The target is an isocitrate lyase/phosphoenolpyruvate mutase family protein from Sphingomonadaceae.

Target sequence: MTDKIAQFVKLHQPGKPLILYNIWDAGSAQVAVRAGAKAVATGSLSVAGAQGFEDGEKLPFDFALTNAKHIVSAVDVPISIDLETGYGDDAGAVGANAQLMKEAGVAGLNLEDQDLSAGGLRDVSAQAGRIKAAADTGLFINARTDLFIQTPLADHDDALAQKALERCQAYADAGAGSFFIPFAADEKSIGDICEKAVLPVNVMMMPDGLSISRLAELGVSRISYGPGPWMAAMTAFEAEALKIFGNQA

Starting minibinder, 64 residues: MRLTRAERREAVRVMVPVLAEYFDEDDDPRKFRNALFRFVAVLESEGITDPEEIERKVKEFLRR

Nothing here rests on a binding measurement: the structures and the outcomes are all predictions.

## Design 1: R38→H, A41→Y

With R38→H and A41→Y in its second helix, the binder is predicted to bind worse than the starting design, which remains the reference. Y41 reaches beyond target T235 to G228, M231 and A232. However, H38 gives up the arginine's salt bridge to target E238 and only grazes M231, while binder R8 loses a hydrogen bond to the backbone of target P207. These losses may outweigh the added packing, or tyrosine may simply fit poorly.

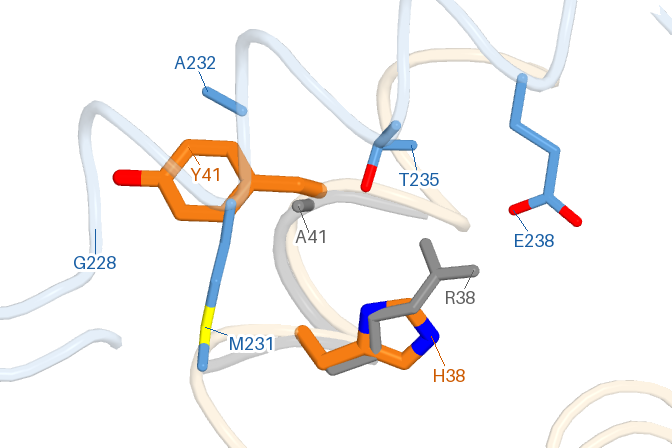
A41→Y and R38→H near target G228, M231, A232, T235 and E238, with old side chains gray, new ones orange and target residues blue. Here and below, any dashes link polar atoms that lie close in one sampled model; the text counts only contacts that most of the models share.

## Design 2: R38→E, S45→V

The pair R38→E and S45→V, also in helix 2, is predicted to be tolerated without any gain, so the reference stands. E38 still rests against target M231 but cannot pair with E238, which now forms a salt bridge with binder R64. V45 meets target T235 and A236 where serine made only glancing contact. The original salt bridge seems replaceable.

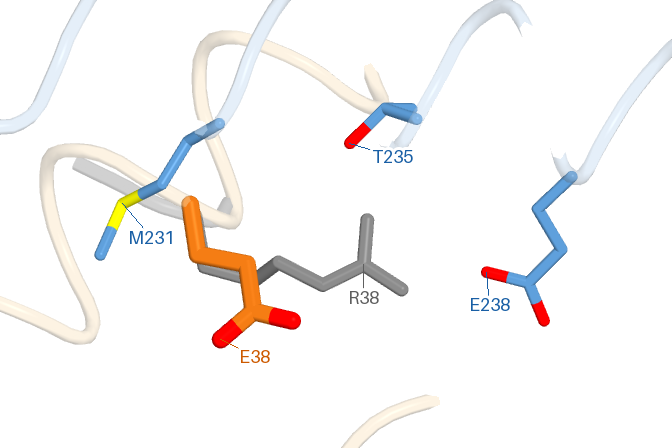
R38→E beside target M231, T235 and E238.

## Design 3: V12→W

The predicted effect of V12→W, in helix 1, is strongly negative. The valine sits against target D208, whereas the tryptophan variant cannot be placed reliably on the target. There are no new contacts to interpret, though the large indole may lack room.

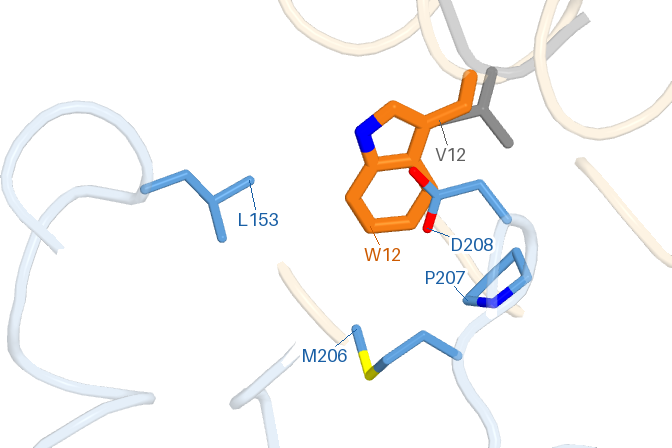
V12→W with target L153, M206, P207 and D208.

## Design 4: R33→F, N34→Y, A41→L

Combining R33→F, N34→Y and A41→L leaves predicted binding about level, and the changes are not kept. F33 adds target I149 and L153 to its F183 contact, Y34 adds target P227 and a hydrogen bond to D55, and L41 trades target T235 for M231 and A232. The contacts do not explain why this broader interface brings no benefit.

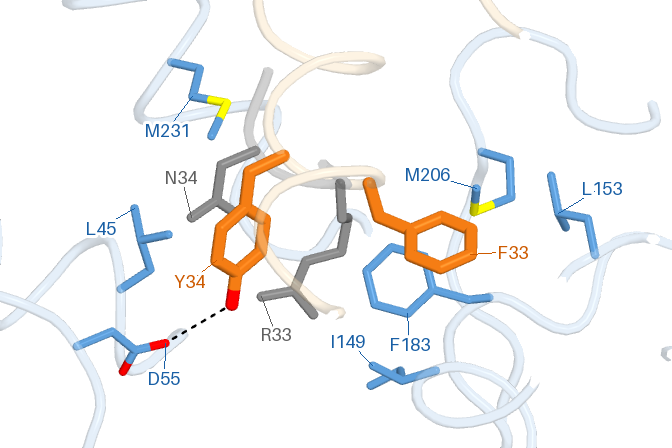
R33→F and N34→Y among target L45, D55, I149, L153, F183 and M231.

## Design 5: R33→K

By the score, R33→K is about equal to the reference, which stays in place. Like arginine, lysine lies against target F183 and holds a positive charge close to target R144. This conservative change in helix 2 presumably leaves any repulsion intact.

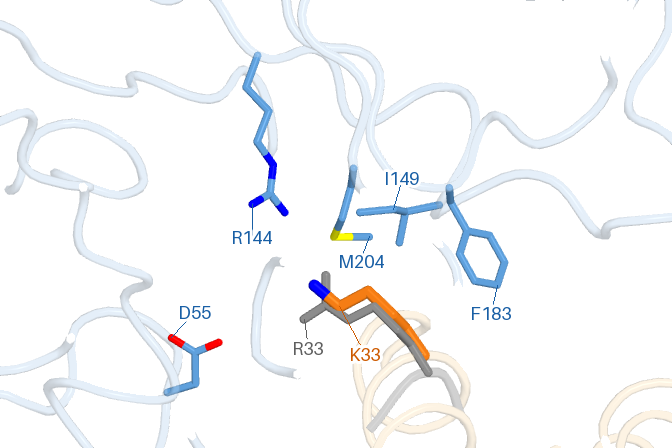
R33→K near target R144, I149, F183 and M204.

## Design 6: R33→M

R33→M is predicted to be advantageous, and this design becomes the reference. Methionine keeps the contact with target F183, adds I149 and M204, and brings no charge toward R144. Nearby, binder P29 gains target Q150, and binder F32 gains target L153 and F183. Since lysine made little difference, the benefit probably comes from replacing a positive side chain with a flexible nonpolar one that suits these hydrophobic neighbours.

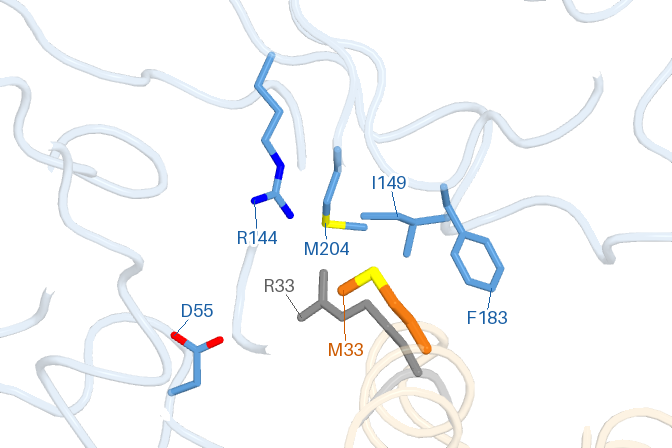
R33→M near target R144, I149, F183 and M204.

## Design 7: P29→Q

A binder carrying P29→Q, at the start of helix 2, is inferior by the score. Proline nestles against target I149 and Q150; glutamine instead touches P152 and hydrogen-bonds to the target backbone at F148, I149 and T151. Meanwhile binder F32 loses target L153 and F183, and binder M33 loses target I149. Polar groups must shed water to form such bonds, which may not repay the lost hydrophobic packing.

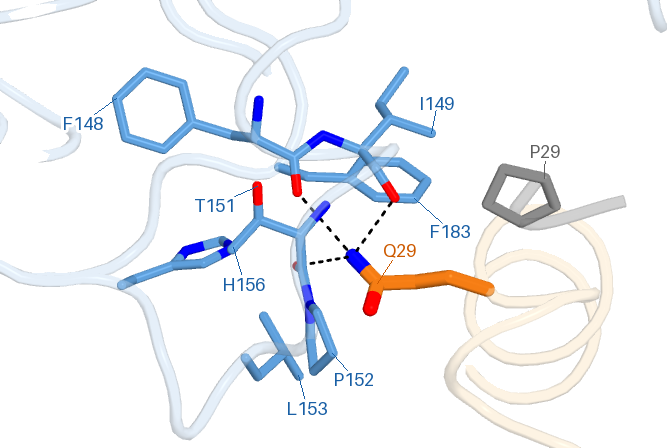
P29→Q alongside target F148, I149, T151 and P152.

## Design 8: V12→G, D28→T, M33→H

Together, V12→G, D28→T and M33→H are predicted to be highly damaging, and no dependable binding arrangement emerges. Glycine removes the side chain that met target D208 and tends to destabilize helices. Histidine is more polar than the methionine that lay among target I149, F183 and M204. Binder D28, in a loop, had no stable target contact. The blame cannot be assigned to one change.

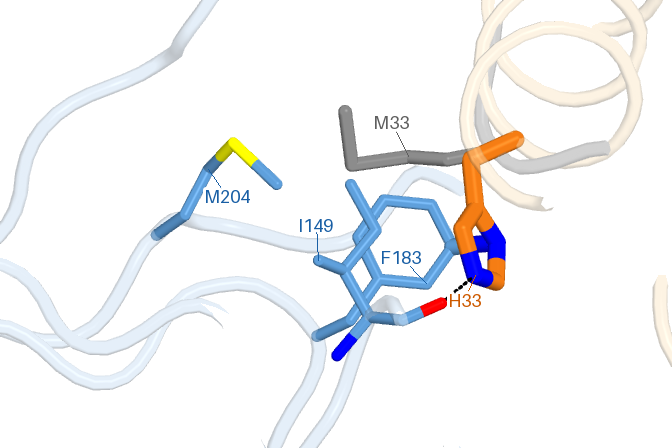
M33→H with target I149, F183 and M204.

## Design 9: F32→R, F37→I

F32→R with F37→I has a roughly neutral predicted effect and is not carried forward. R32 lets go of target L153 and F183, while the smaller I37 retains target P207, P227 and M231 but loses M204 and G228. Binder M33 exchanges target I149 for M206 and P207, a rearrangement that may compensate for the missing rings.

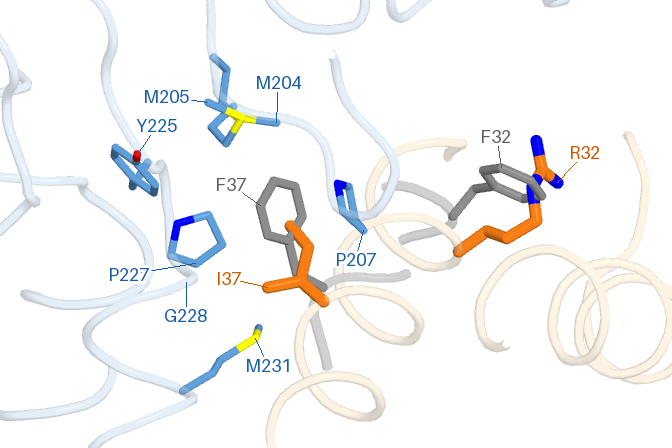
F37→I and F32→R, with target M204, P207, P227, G228 and M231.

## Design 10: A41→I, V42→Q

The design with A41→I and V42→Q is predicted to bind better and takes over as the reference. Where alanine touched only target M231, isoleucine spans G228, M231, A232 and T235 along a target helix, and binder R38 also settles against M231. Position 42 just brushes target T235 before and after. Nonpolar packing by I41 is thus the likelier cause, although neither change is tested alone.

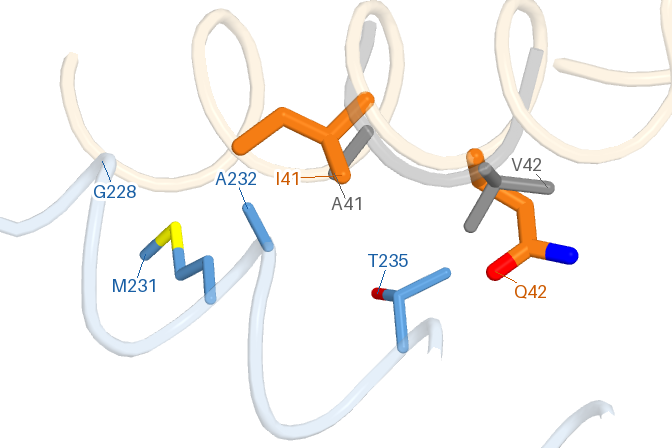
A41→I and V42→Q by target G228, M231, A232 and T235.

## Design 11: R5→A, R30→A, N34→Y

For R5→A, R30→A and N34→Y together, the predicted effect is negative. The alanines remove R5's contact with target S211 and R30's salt bridge to target D55. Y34 hydrogen-bonds to D55, keeps target L45 and swaps M231 for P227. A neutral hydrogen bond may be a poor substitute for the charge pair, but the three effects cannot be separated.

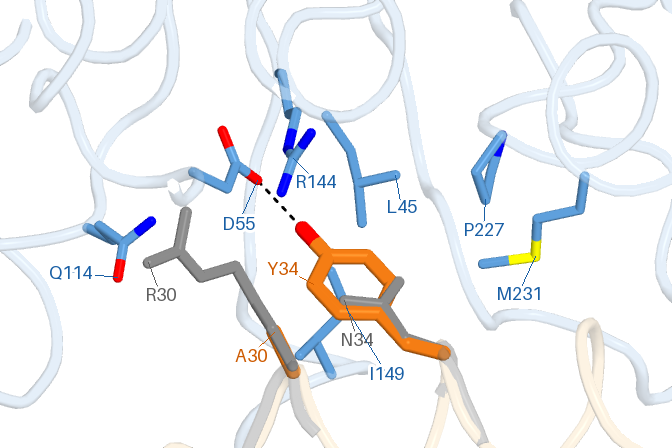
N34→Y and R30→A near target L45, D55, I149, P227 and M231.

## Design 12: R8→K, L36→W, F61→L

R8→K, L36→W and F61→L yield a design that is superior by the score, and all three enter the reference. Leucine 36 touched target F183 and P207; tryptophan also covers L153, M206 and D208, and hydrogen-bonds to D208. An indole offers both a broad nonpolar face and an NH donor, which plausibly suits these target loops.

Helix 1 also engages more closely. K8 keeps the hydrogen bond to the target P207 backbone and leans on D208, binder R9 forms a salt bridge with that aspartate, and binder R5 hydrogen-bonds to its backbone. Position 61, in helix 3, has no lasting target contact in either form. The gain belongs to the set as a whole.

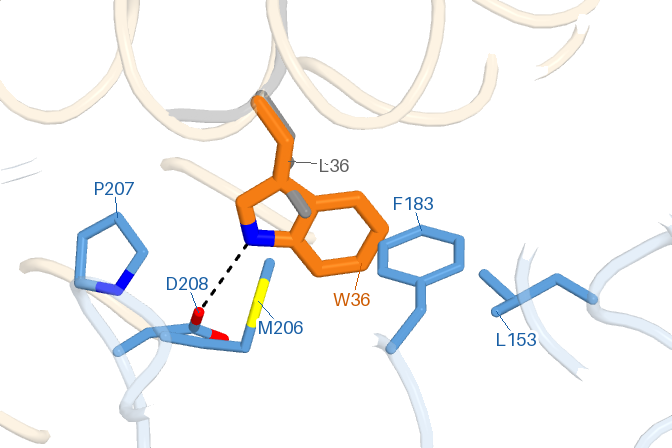
L36→W among target L153, F183, M206, P207 and D208.

## Design 13: V40→W

With V40→W in helix 2, the binder is predicted to bind far worse. Tryptophan retains valine's contact with target P207 and adds D208, but binder R5 loses its hydrogen bonds to the target backbone at D208 and G209. The extra bulk may disturb the way helix 1 meets this loop.

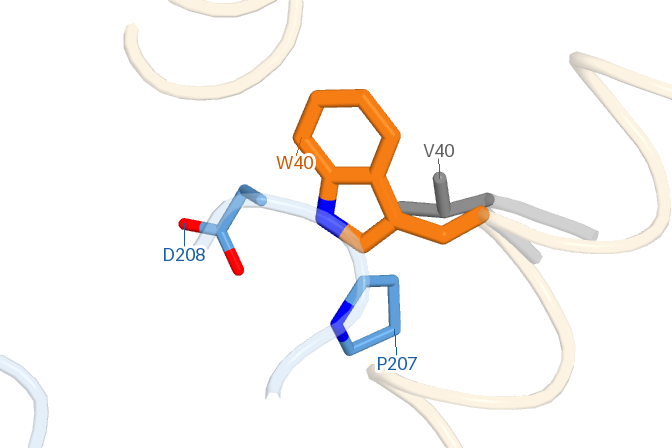
V40→W next to target P207 and D208.

## Design 14: F32→V

F32→V is predicted to be damaging. Both side chains touch target F183, but binder K8 loses its hydrogen bond to the target P207 backbone, suggesting an indirect effect. Removing the ring was tolerated in design 9, so its value may depend on the replacement and on the surrounding residues.

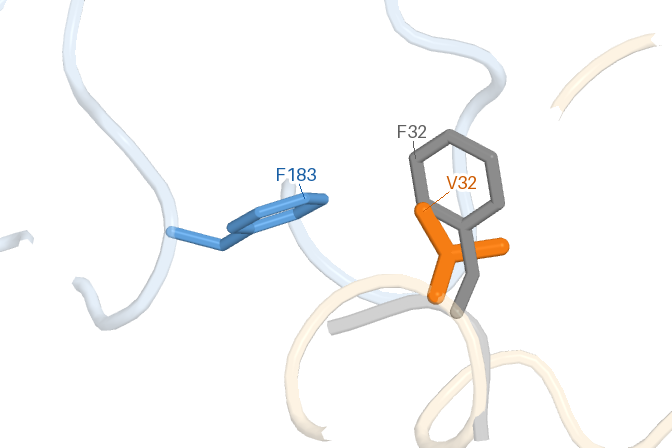
F32→V beside target F183.

## Design 15: V12→N

The V12→N design is far inferior by the score. Asparagine stays against target D208 and even hydrogen-bonds to it, yet binder R5 loses its hold on target D208, G209 and L210. Taken with the tryptophan result, this suggests that position 12 needs to be both compact and nonpolar.

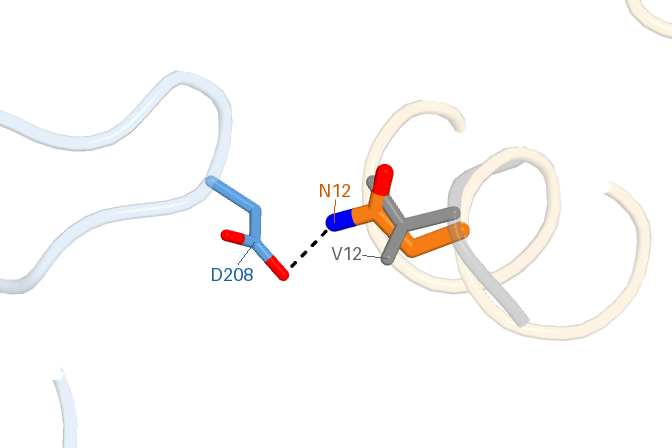
V12→N beside target D208.

## Design 16: R38→I

R38→I has a negative predicted effect. Isoleucine contacts target M231 just as arginine does, so the local contacts offer no explanation. Farther away, binder R5 again disengages from target D208, G209 and L210, perhaps reflecting a shift in how the binder sits.

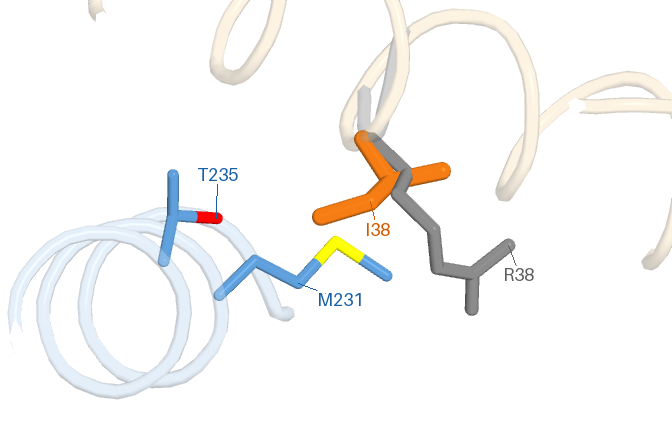
R38→I with target M231 and T235.

## Design 17: P29→F, M33→F

Introducing P29→F and M33→F gives a design predicted to bind much worse. F29 preserves proline's contacts with target I149 and Q150, but F33 keeps only target F183, losing I149 and M204. Binder R5 and K8 also lose hydrogen bonds to the target backbone. Rigid rings may fit poorly in this combination, although F33 was tolerated with different partners in design 4.

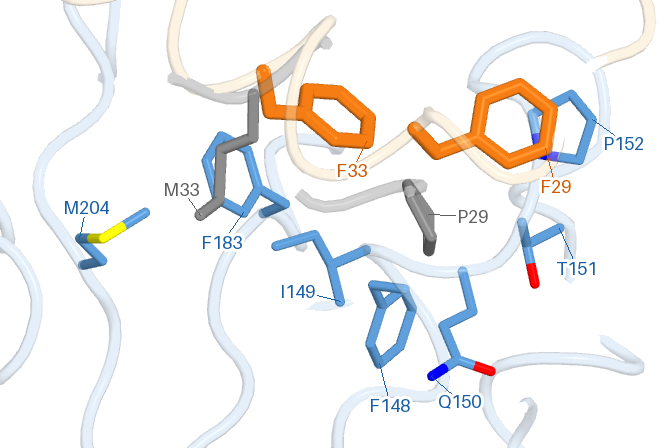
M33→F and P29→F near target I149, Q150, F183 and M204.

## Design 18: R9→P, P29→I, I41→L

The trio R9→P, P29→I and I41→L is predicted to be severely damaging, leaving no trustworthy model of the complex. Proline removes R9's salt bridge to target D208 and could disrupt helix 1. The other changes reshape side chains that met target I149 and Q150 and the target helix around M231, so any of the three may contribute.

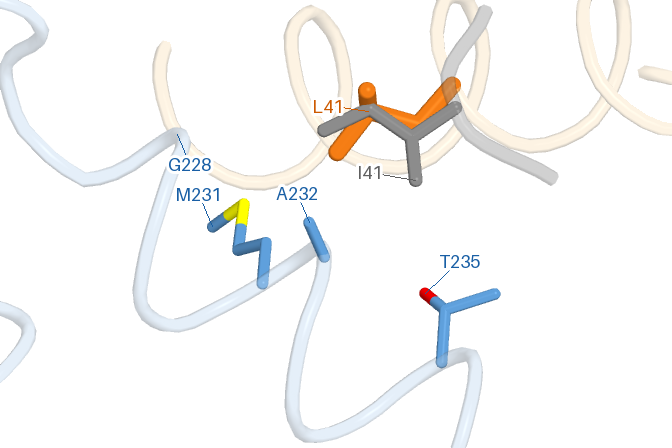
I41→L by target G228, M231, A232 and T235.

## What the predictions favor

The best design overall is design 12, predicted to bind far better than the start, with a confidently modelled interface. It carries R8→K, R33→M, L36→W, A41→I, V42→Q and F61→L.

Final sequence: MRLTRAEKREAVRVMVPVLAEYFDEDDDPRKFMNAWFRFVIQLESEGITDPEEIERKVKELLRR

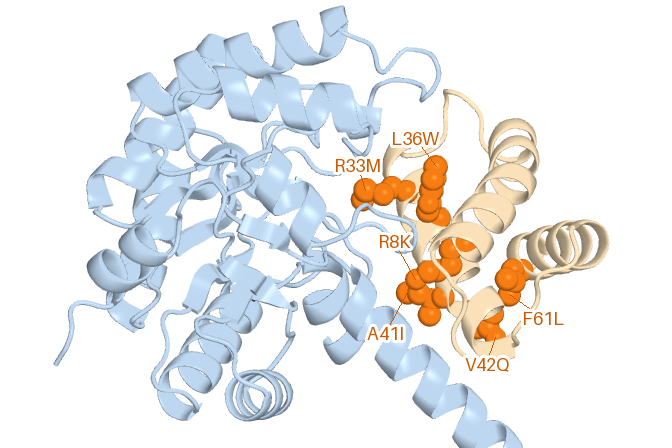
The final complex, with the target pale blue, the binder pale orange and side chains that differ from the start as orange spheres.

The predictions favor a largely hydrophobic face on binder helix 2. The clearest evidence is for flexible, uncharged methionine at position 33, against target I149, F183 and M204. Tryptophan at 36, spanning the target loops, and isoleucine at 41, on the target helix around M231, both belong to improved designs, though neither is tested alone. Binder P29, F32, F37 and V40 fill out this face, while binder R30 pairs with target D55 and binder R38 lies against target M231.

On helix 1, the favored arrangement surrounds the target loop from P207 to L210. Long, positive side chains at binder positions 5, 8 and 9 supply hydrogen bonds to its backbone and a salt bridge to D208, with a compact valine at 12 alongside.

The predictions argue against a positive charge at binder position 33, tryptophan at 12 or 40, asparagine at 12, glutamine at 29, valine at 32 and isoleucine at 38. An added contact or hydrogen bond is no guarantee of better predicted binding, especially when it comes with a loss of packing on helix 2 or a looser grip by helix 1 on the target loop.